A binder for this site has to cover a helical surface on which aromatic and aliphatic side chains lie beside histidines and charged groups. The chemical problem is to bury the hydrophobic parts without leaving polar groups short of partners. The target is subunit IIA of a PTS lactose/cellobiose transporter from Bacillota, and the binder is a nanobody, with both chains numbered sequentially. Structures and outcomes alike are computed, with each binding verdict resting on a predicted interface and none on measurement.

Target: MDTYETAFTLILNAGNSKSKSLMAIEEARDFNFDEAVSLIKEAREDLKSAHQTQTELIQGEARGEKSELSLILVHAQDHLTTAMIMIDQAEEFLNIYRLLSKVIKKEDLEG

Starting nanobody: QVQLQESGGGLVQAGGSLRLSCAASGNTISDYDLGWYRQAPGKEREFVAAIYLFDHTHYADSVKGRFTISRDNAKNTVYLQMNSLKPEDTAVYYCASDSAGYWGQGTQVTVSS

In silico complex, binder last:
């Protein structure tokens, strides 16, 4: 797997994580907390896959394989970083909606 | 969220051509990295081609010179032009992006000898 394929794999794994974080926020907004927790867990697993792919690339470079690493891997790293932030934000939204569910009804959120 | 829908697959004779389309809805594709993967029966999904920001493209060695990825931002669509098709290209083809989140059903390409 060359550097460009590796970068796209990182980007896709980060994108899968971001998507699940957004879905988790949607579920938490509806007070579907079990589903929201499950989606956050899946989002974390997607990031684990991206970190493993990055590790394999670093190990290949250490073995003396030619690397075209600079900008395309930096681009992929931007996606990983934003995915990590989105998981943390989804967890905080989950916490907020749990607190809200103790004092307001779901119907009041929907209007 | 971006939703992607593949189309354009079918049955074609070896040496023939097909053009796959991947239509995006919800958001414009101009700001995304997009690509194609394929999966033959009993095999793992494998990379075929990608188009990055500023239209830089990359291809798997097995398709280089035969396949071309492109996008039309006005139509919000990514294309995979497949020429000189071989029986080994038989697979379900999937469109992917940095924002889509999940694999769809894909589009079947079958190349007869």
């Amino acid at each position: 797997m060359d550097t460009y394929e590796t970068a796209f794999t990182l980007i896709l794994n980060a994108g899968n994580s971001k998507s699940k974080s957004l879905m988790a926020i949607e579920e938490a907004r509806d007070f579907n907390f079990d589903e929201a927790v499950s989606l956050i867990k899946e989002a974390r697993e997607d990031l684990k896959s991206a970190h493993q792919t990055q590790t394999e690339l670093i190990q290949g470079e250490a073995r003396g394989e030619k690397s075209e690493l600079s900008l395309i891997l930096v681009h992929a790293q931007d996606h990983l970083t934003t995915a990590m932030i989105m998981i943390d934000q989804a967890e905080e939204f989950l916490n907020i909606y749990r607190l809200l569910s103790k004092v307001i009804k779901k119907e009041d959120l929907e209007g | 969220q971006v939703q992607l829908q593949e189309s354009g697959g079918g049955l074609v004779q070896a040496g023939g051509s097909l053009r796959l389309s991947c239509a995006a809805s919800g958001n414009t594709i101009s700001d995304y990295d997009l690509g194609w993967y394929r999966q033959a029966p009993g095999k793992e999904r494998e990379f075929v081609a990608a188009i990055y920001l500023f239209d830089h493209t990359h291809y798997a060695d097995s398709v280089k010179g035969r396949f071309t990825i492109s996008r039309d931002n006005a139509k919000n669509t990514v294309y995979l032009q497949m020429n000189s098709l071989k029986p080994e290209d038989t697979a379900v083809y999937y469109c992917a992006s940095d924002s889509a989140g999940y694999w769809g059903q894909g589009t079947q390409v079958t190349v007869s000898s």

The first design combines D33A in CDR1 with nearby L34S and G35I, plus A96T in CDR3, and is predicted to be harmful. Binder D33 originally rests on target F8, I11 and H75 and hydrogen-bonds to H75, while A96 meets target L12. Alanine cannot make that bond, and isoleucine adds bulk near target F8. No reliable pose emerges, so the cause stays uncertain.

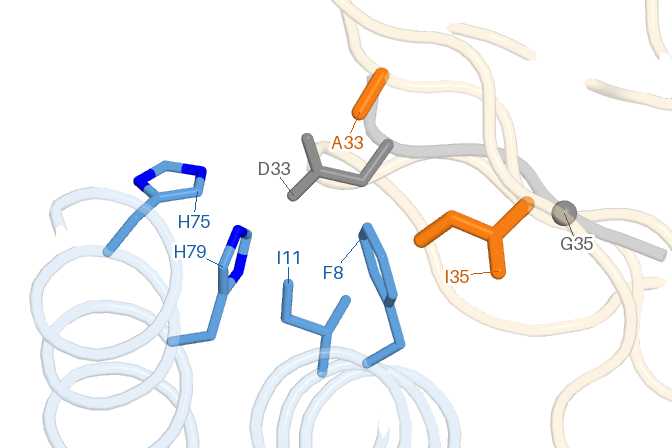
D33A and G35I near target F8, I11, H75 and H79, with old side chains gray, new ones orange and target residues blue. Throughout, dashed lines are the polar contacts of just the one model drawn; the text counts only contacts that most of the models share.

D98T and Y102L, both in CDR3, are together predicted to be harmful. In the starting design, D98 lies against target I11 and H79, and Y102 against target K20 and M23. The replacements remove a charge and an aromatic ring, but the complex is too uncertain to show which matters.

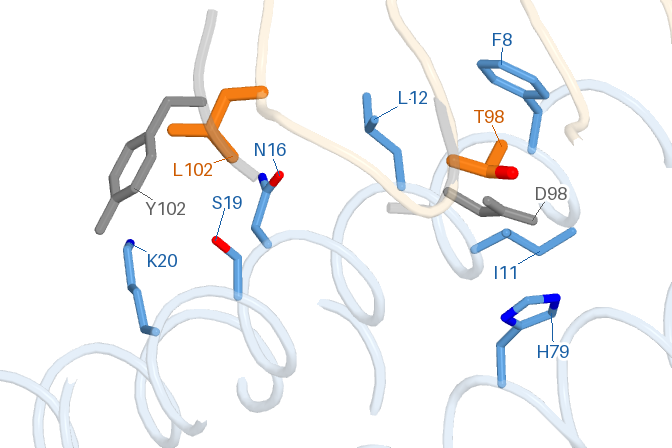
D98T and Y102L with target I11, K20 and H79.

Pairing H56L in CDR2 with G101P in CDR3 is predicted to be helpful. Leucine takes over histidine's contact with target Y4. Where glycine only grazed target N16 and S19, proline settles against target L12, G15 and N16, although binder A96 loses its contact with L12. Proline may supply both nonpolar surface and a stiffer loop. Both replacements are carried forward.

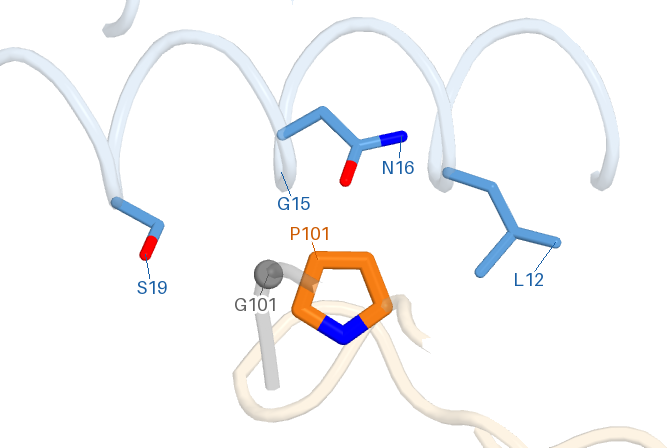
G101P beside target L12, G15, N16 and S19.

The next design makes T28S and D33Y in CDR1 and Y52F and D55G in CDR2, a set predicted to be helpful. Positions 28 and 55 stay clear of the target. Aspartate 33 had hydrogen-bonded to target H75 and H79; tyrosine keeps the H75 bond and lies on target F8 and I11. F52 gives up a hydrogen bond to the target Y4 backbone and the contact with I11, but packs against Y4, F8 and I72. Binder Y37 also gains a hydrogen bond to target T9. Aromatic packing may outweigh the lost bonds, though no replacement is isolated. All are kept.

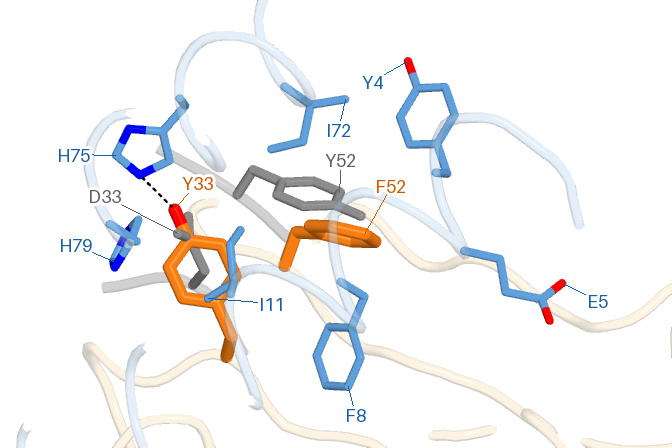
Y52F and D33Y among target Y4, F8, I11, I72, H75 and H79.

L53S in CDR2 with A100S in CDR3 is predicted to be helpful too. Position 53 has no lasting contact before or after, and position 100 loses its backbone hydrogen bond to target N16. Binder P101 gains packing on N16, but other contacts disappear and binder D61 approaches the like-charged target D2. The contacts do not explain the gain. This becomes the best design so far.

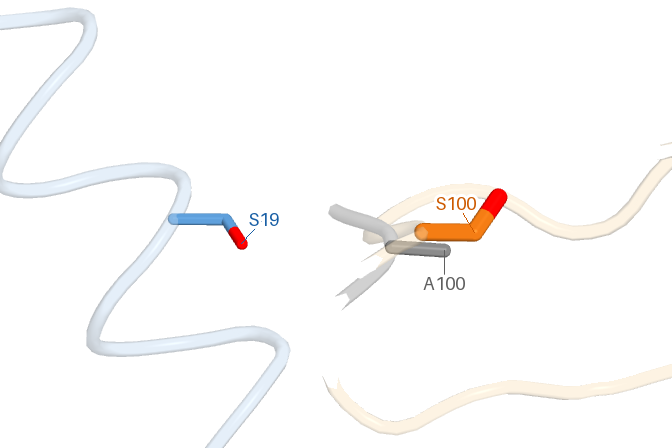
A100S near target S19.

On its own, the CDR3 replacement S97D is predicted to be very harmful. Serine only brushes target L12 and N16, and with aspartate no dependable pose is found. A carboxylate may be costly to bury beside leucine, or it may disturb the loop.

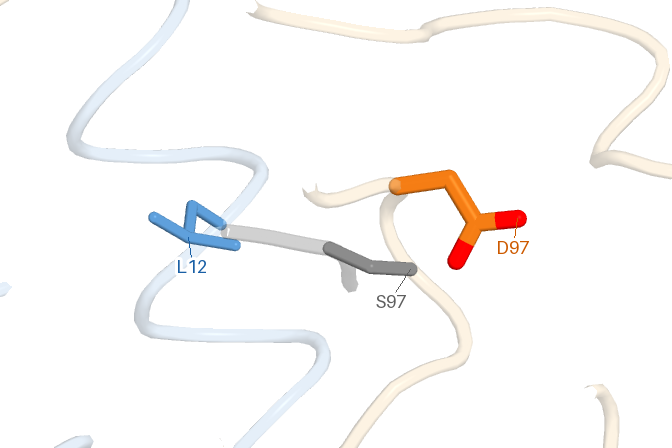
S97D next to target L12.

Y33D together with L56G is predicted to be harmful. Aspartate retains the contacts with target F8 and I11 and the hydrogen bond to H75, but lacks tyrosine's packing on H79. Glycine leaves target Y4 without its leucine partner. Either loss of surface could be responsible.

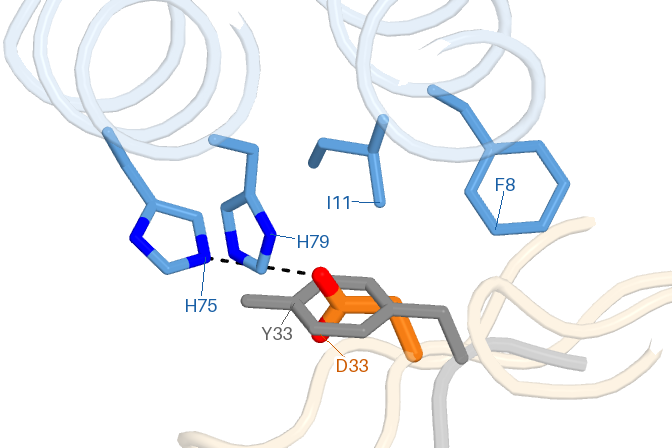
Y33D with target F8, I11, H75 and H79.

The combination of Y33M and A96V is predicted to be harmful. Methionine covers target F8, I11 and L12, and valine adds F8 to alanine's contact with L12. However, the bond to target H75 and the packing on H79 vanish, and framework W103 leaves target L12. Extra hydrophobic contact apparently does not compensate.

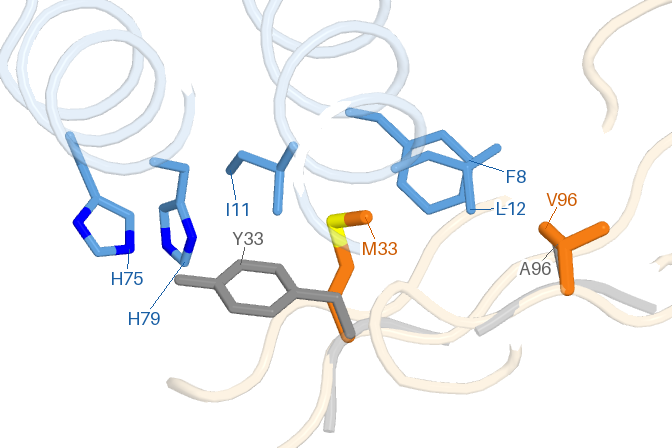
Y33M and A96V around target F8, I11, L12, H75 and H79.

S99T in CDR3 is predicted to be harmless, with essentially no change. Both side chains only skim target S19, so the added methyl seems to have little to do. The best design so far keeps serine.

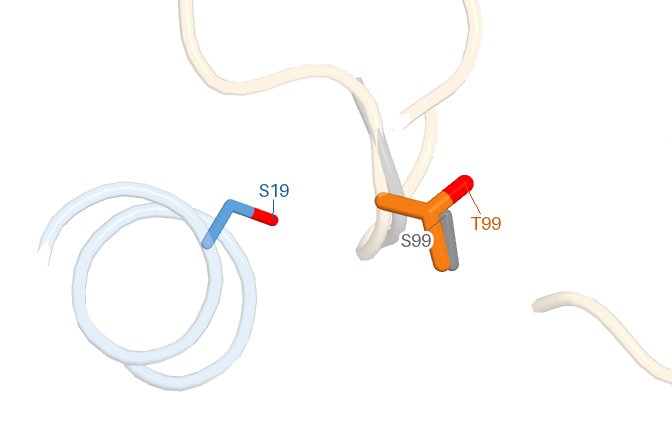
S99T beside target S19.

A design carrying Y33D and D98E is predicted to be harmful. The longer glutamate packs on target I11, which aspartate 98 only grazed. Position 33 again keeps its bond to target H75 and loses H79, while binder F52 trades target Y4 for I11. The H75 bond alone may not be enough to stand in for tyrosine.

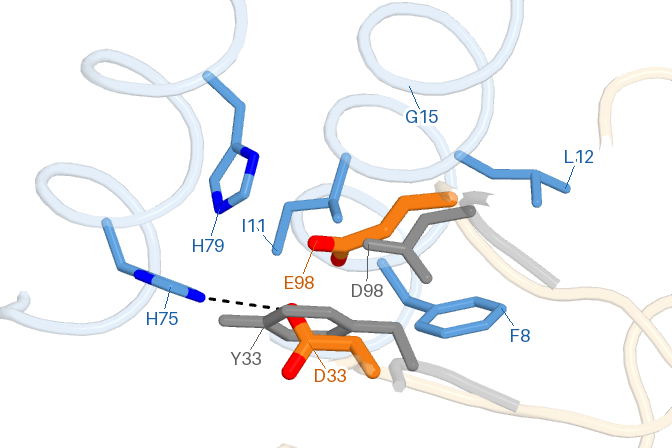
Y33D and D98E near target F8, I11, H75 and H79.

Changing adjacent CDR3 residues, S100D and P101G, is predicted to be very harmful. Aspartate makes only glancing contact with target G15, N16 and S19. Proline's packing on target N16, S19 and K20 gives way to a glycine backbone hydrogen bond to K20. Lost packing and a looser loop are plausible causes, though the new charge may contribute.

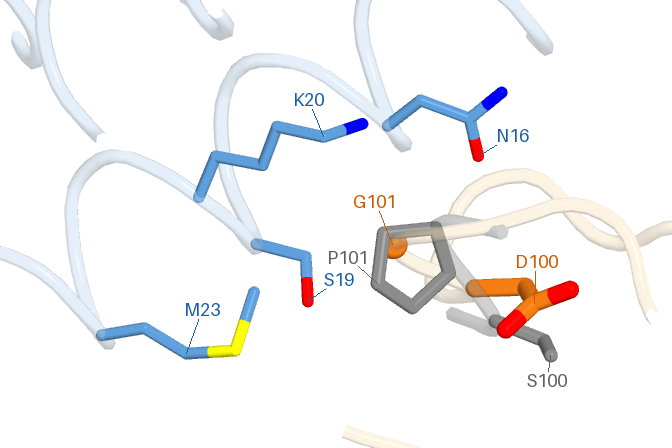
P101G and S100D along target N16, S19, K20 and M23.

D98L with P101I is predicted to be highly harmful. Leucine puts a nonpolar group where aspartate lightly touched the target helix from I11 to S19. Isoleucine is hydrophobic but lacks proline's backbone constraint. Loop shape may be at stake, but there is no trustworthy pose to confirm it.

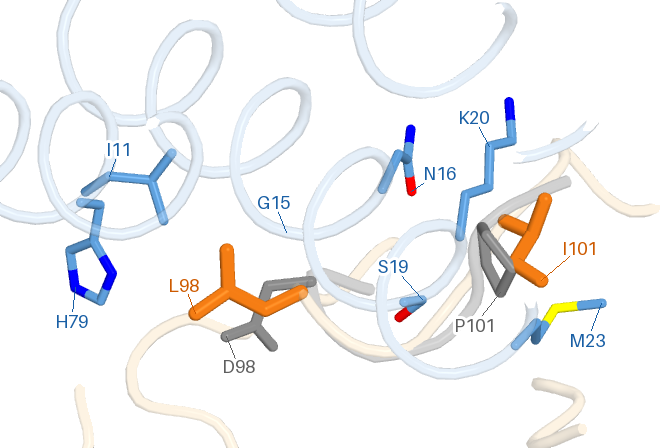
D98L and P101I with target I11, N16, S19, K20 and H79.

A50P, at the start of CDR2, is predicted to be harmful. Both residues pack on target F8, and binder D98 even gains contact with target I11, so the contacts offer no explanation. Proline removes a backbone NH and might strain the strand.

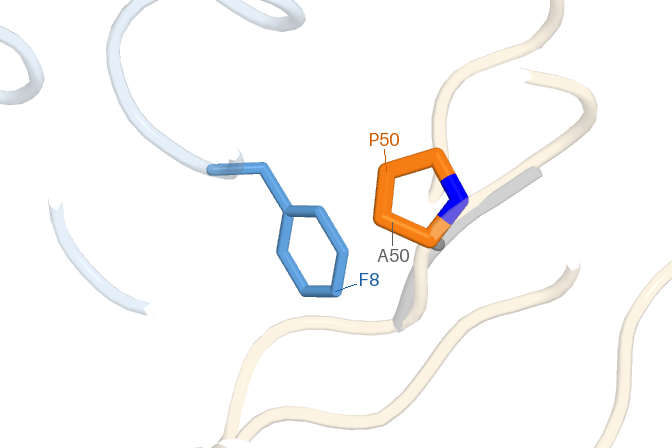
A50P against target F8.

Taken together, D31Y, Y33D, F54G and D98E are predicted to be harmful. Position 31 in CDR1 remains out of contact, and E98 reaches target I11. D33 still meets target F8 and I11 but now engages neither H75 nor H79, and glycine in CDR2 removes phenylalanine's packing on target I72. Losing these aromatic contacts plausibly outweighs the gain.

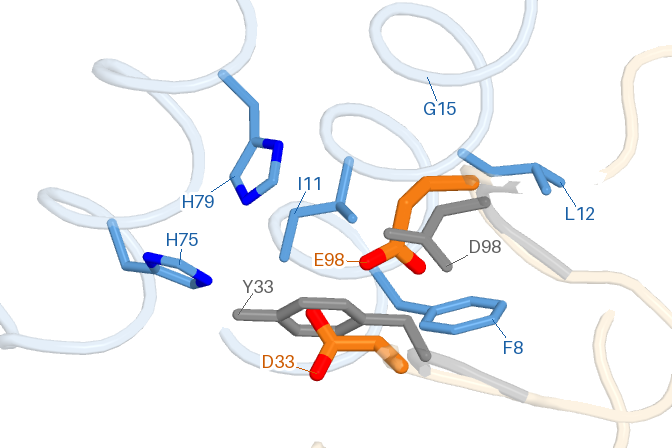
Y33D and D98E among target F8, I11, L12, H75 and H79.

Y33A paired with A50Y is predicted to be severely harmful, and no credible pose remains. Alanine at 33 cannot reproduce tyrosine's bond to target H75 or its broad packing. At 50, even alanine already touches target F8, so a ring may crowd it.

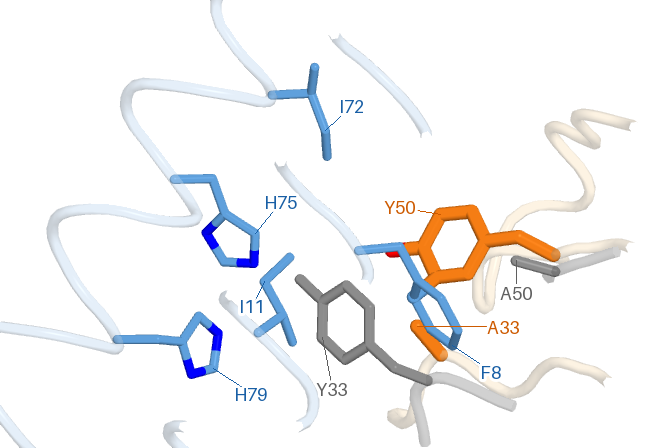
Y33A and A50Y around target F8, I11, I72, H75 and H79.

The single CDR1 replacement Y32D is predicted to be helpful. Neither side chain holds a contact with the target. Elsewhere, binder Q1 and the S99 backbone form hydrogen bonds to target S19, Q1 packs on target M23, and binder D61 moves away from target D2, while P101 leaves target N16. The benefit is presumably indirect, perhaps a shift in how the nanobody sits. This is now the best design so far.

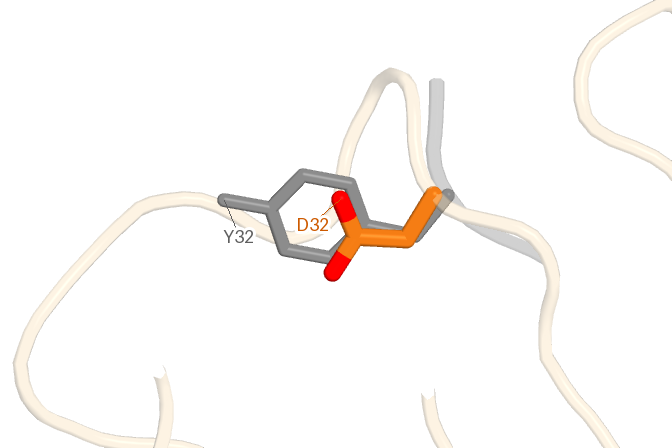
Y32D, with no target residue close enough to draw.

Y33I alone is predicted to be harmful. Like methionine, isoleucine packs on target F8, I11 and L12 but loses H75 and H79. Binder contacts with target Y4, S19 and M23 also slip. This isolated replacement suggests that tyrosine earns its place by combining hydrophobic packing with reach to the histidines.

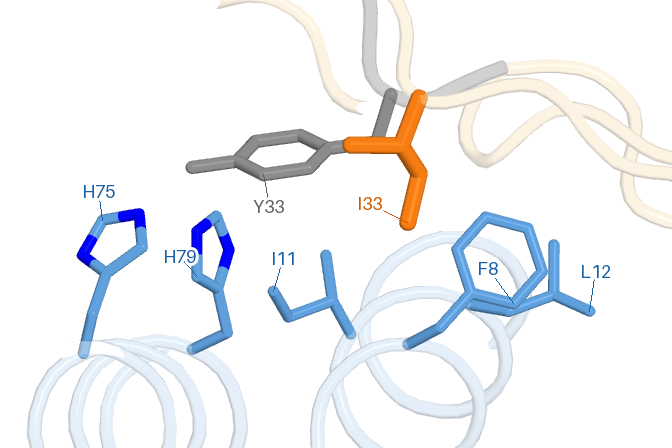
Y33I with target F8, I11, L12, H75 and H79.

F52H and Y102V are jointly predicted to be very harmful. Phenylalanine lay among target Y4, F8 and I72, whereas the smaller, more polar histidine only grazes Y4, and binder F54 loses target I72 as well. Valine gives up tyrosine's packing on target K20 and its hydrogen bond to E42. Both ends of the interface appear to suffer, and their shares cannot be separated.

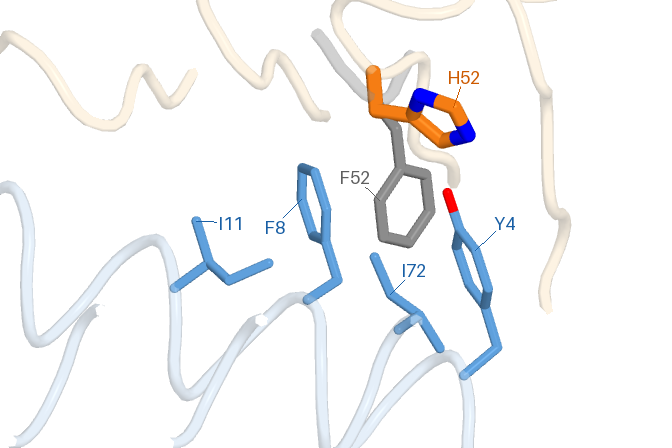
F52H near target Y4, F8, I11 and I72.

The best design overall carries T28S, Y32D, D33Y, Y52F, L53S, D55G, H56L, A100S and G101P. It is predicted to bind far better than the start, with moderate confidence in the modelled interface.

Final nanobody: QVQLQESGGGLVQAGGSLRLSCAASGNSISDDYLGWYRQAPGKEREFVAAIFSFGLTHYADSVKGRFTISRDNAKNTVYLQMNSLKPEDTAVYYCASDSSPYWGQGTQVTVSS

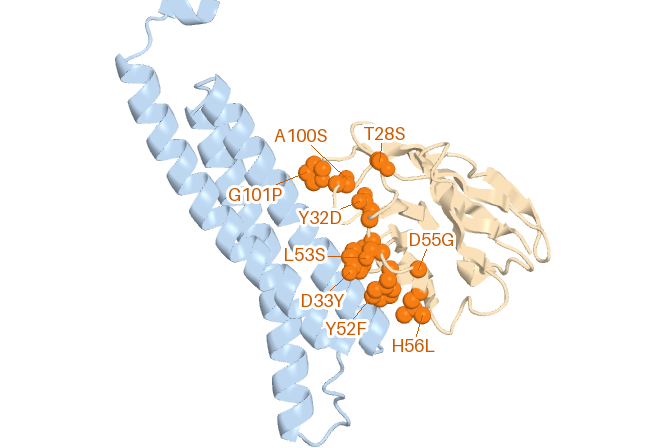
The final complex, with the target pale blue, the binder pale orange and side chains that differ from the start as orange spheres.

The predictions favor a binder that covers target Y4, F8, I11, L12 and I72 with fitted, largely aromatic side chains. The clearest preference is tyrosine at binder position 33, which packs on target F8, I11 and H79 while hydrogen-bonding to H75. Binder F52, F54 and L56 cover target Y4 and I72, with a small alanine at 50 against F8. Framework Y37, F47 and W103 complete the cover over target F8 and L12.

Around this patch, the models favor proline at binder position 101 against target S19, K20 and M23, and tyrosine at 102 reaching target K20 and E42, although both were changed only alongside other replacements. Binder H58 and Y37 supply hydrogen bonds to target D2 and T9, and aspartate is preferred to tyrosine at 32 despite making no contact. The predictions argue against aliphatic or short side chains at 33, aspartate at 97 and proline at 50, and less certainly against bulk at 50, histidine at 52 and removing the proline at 101.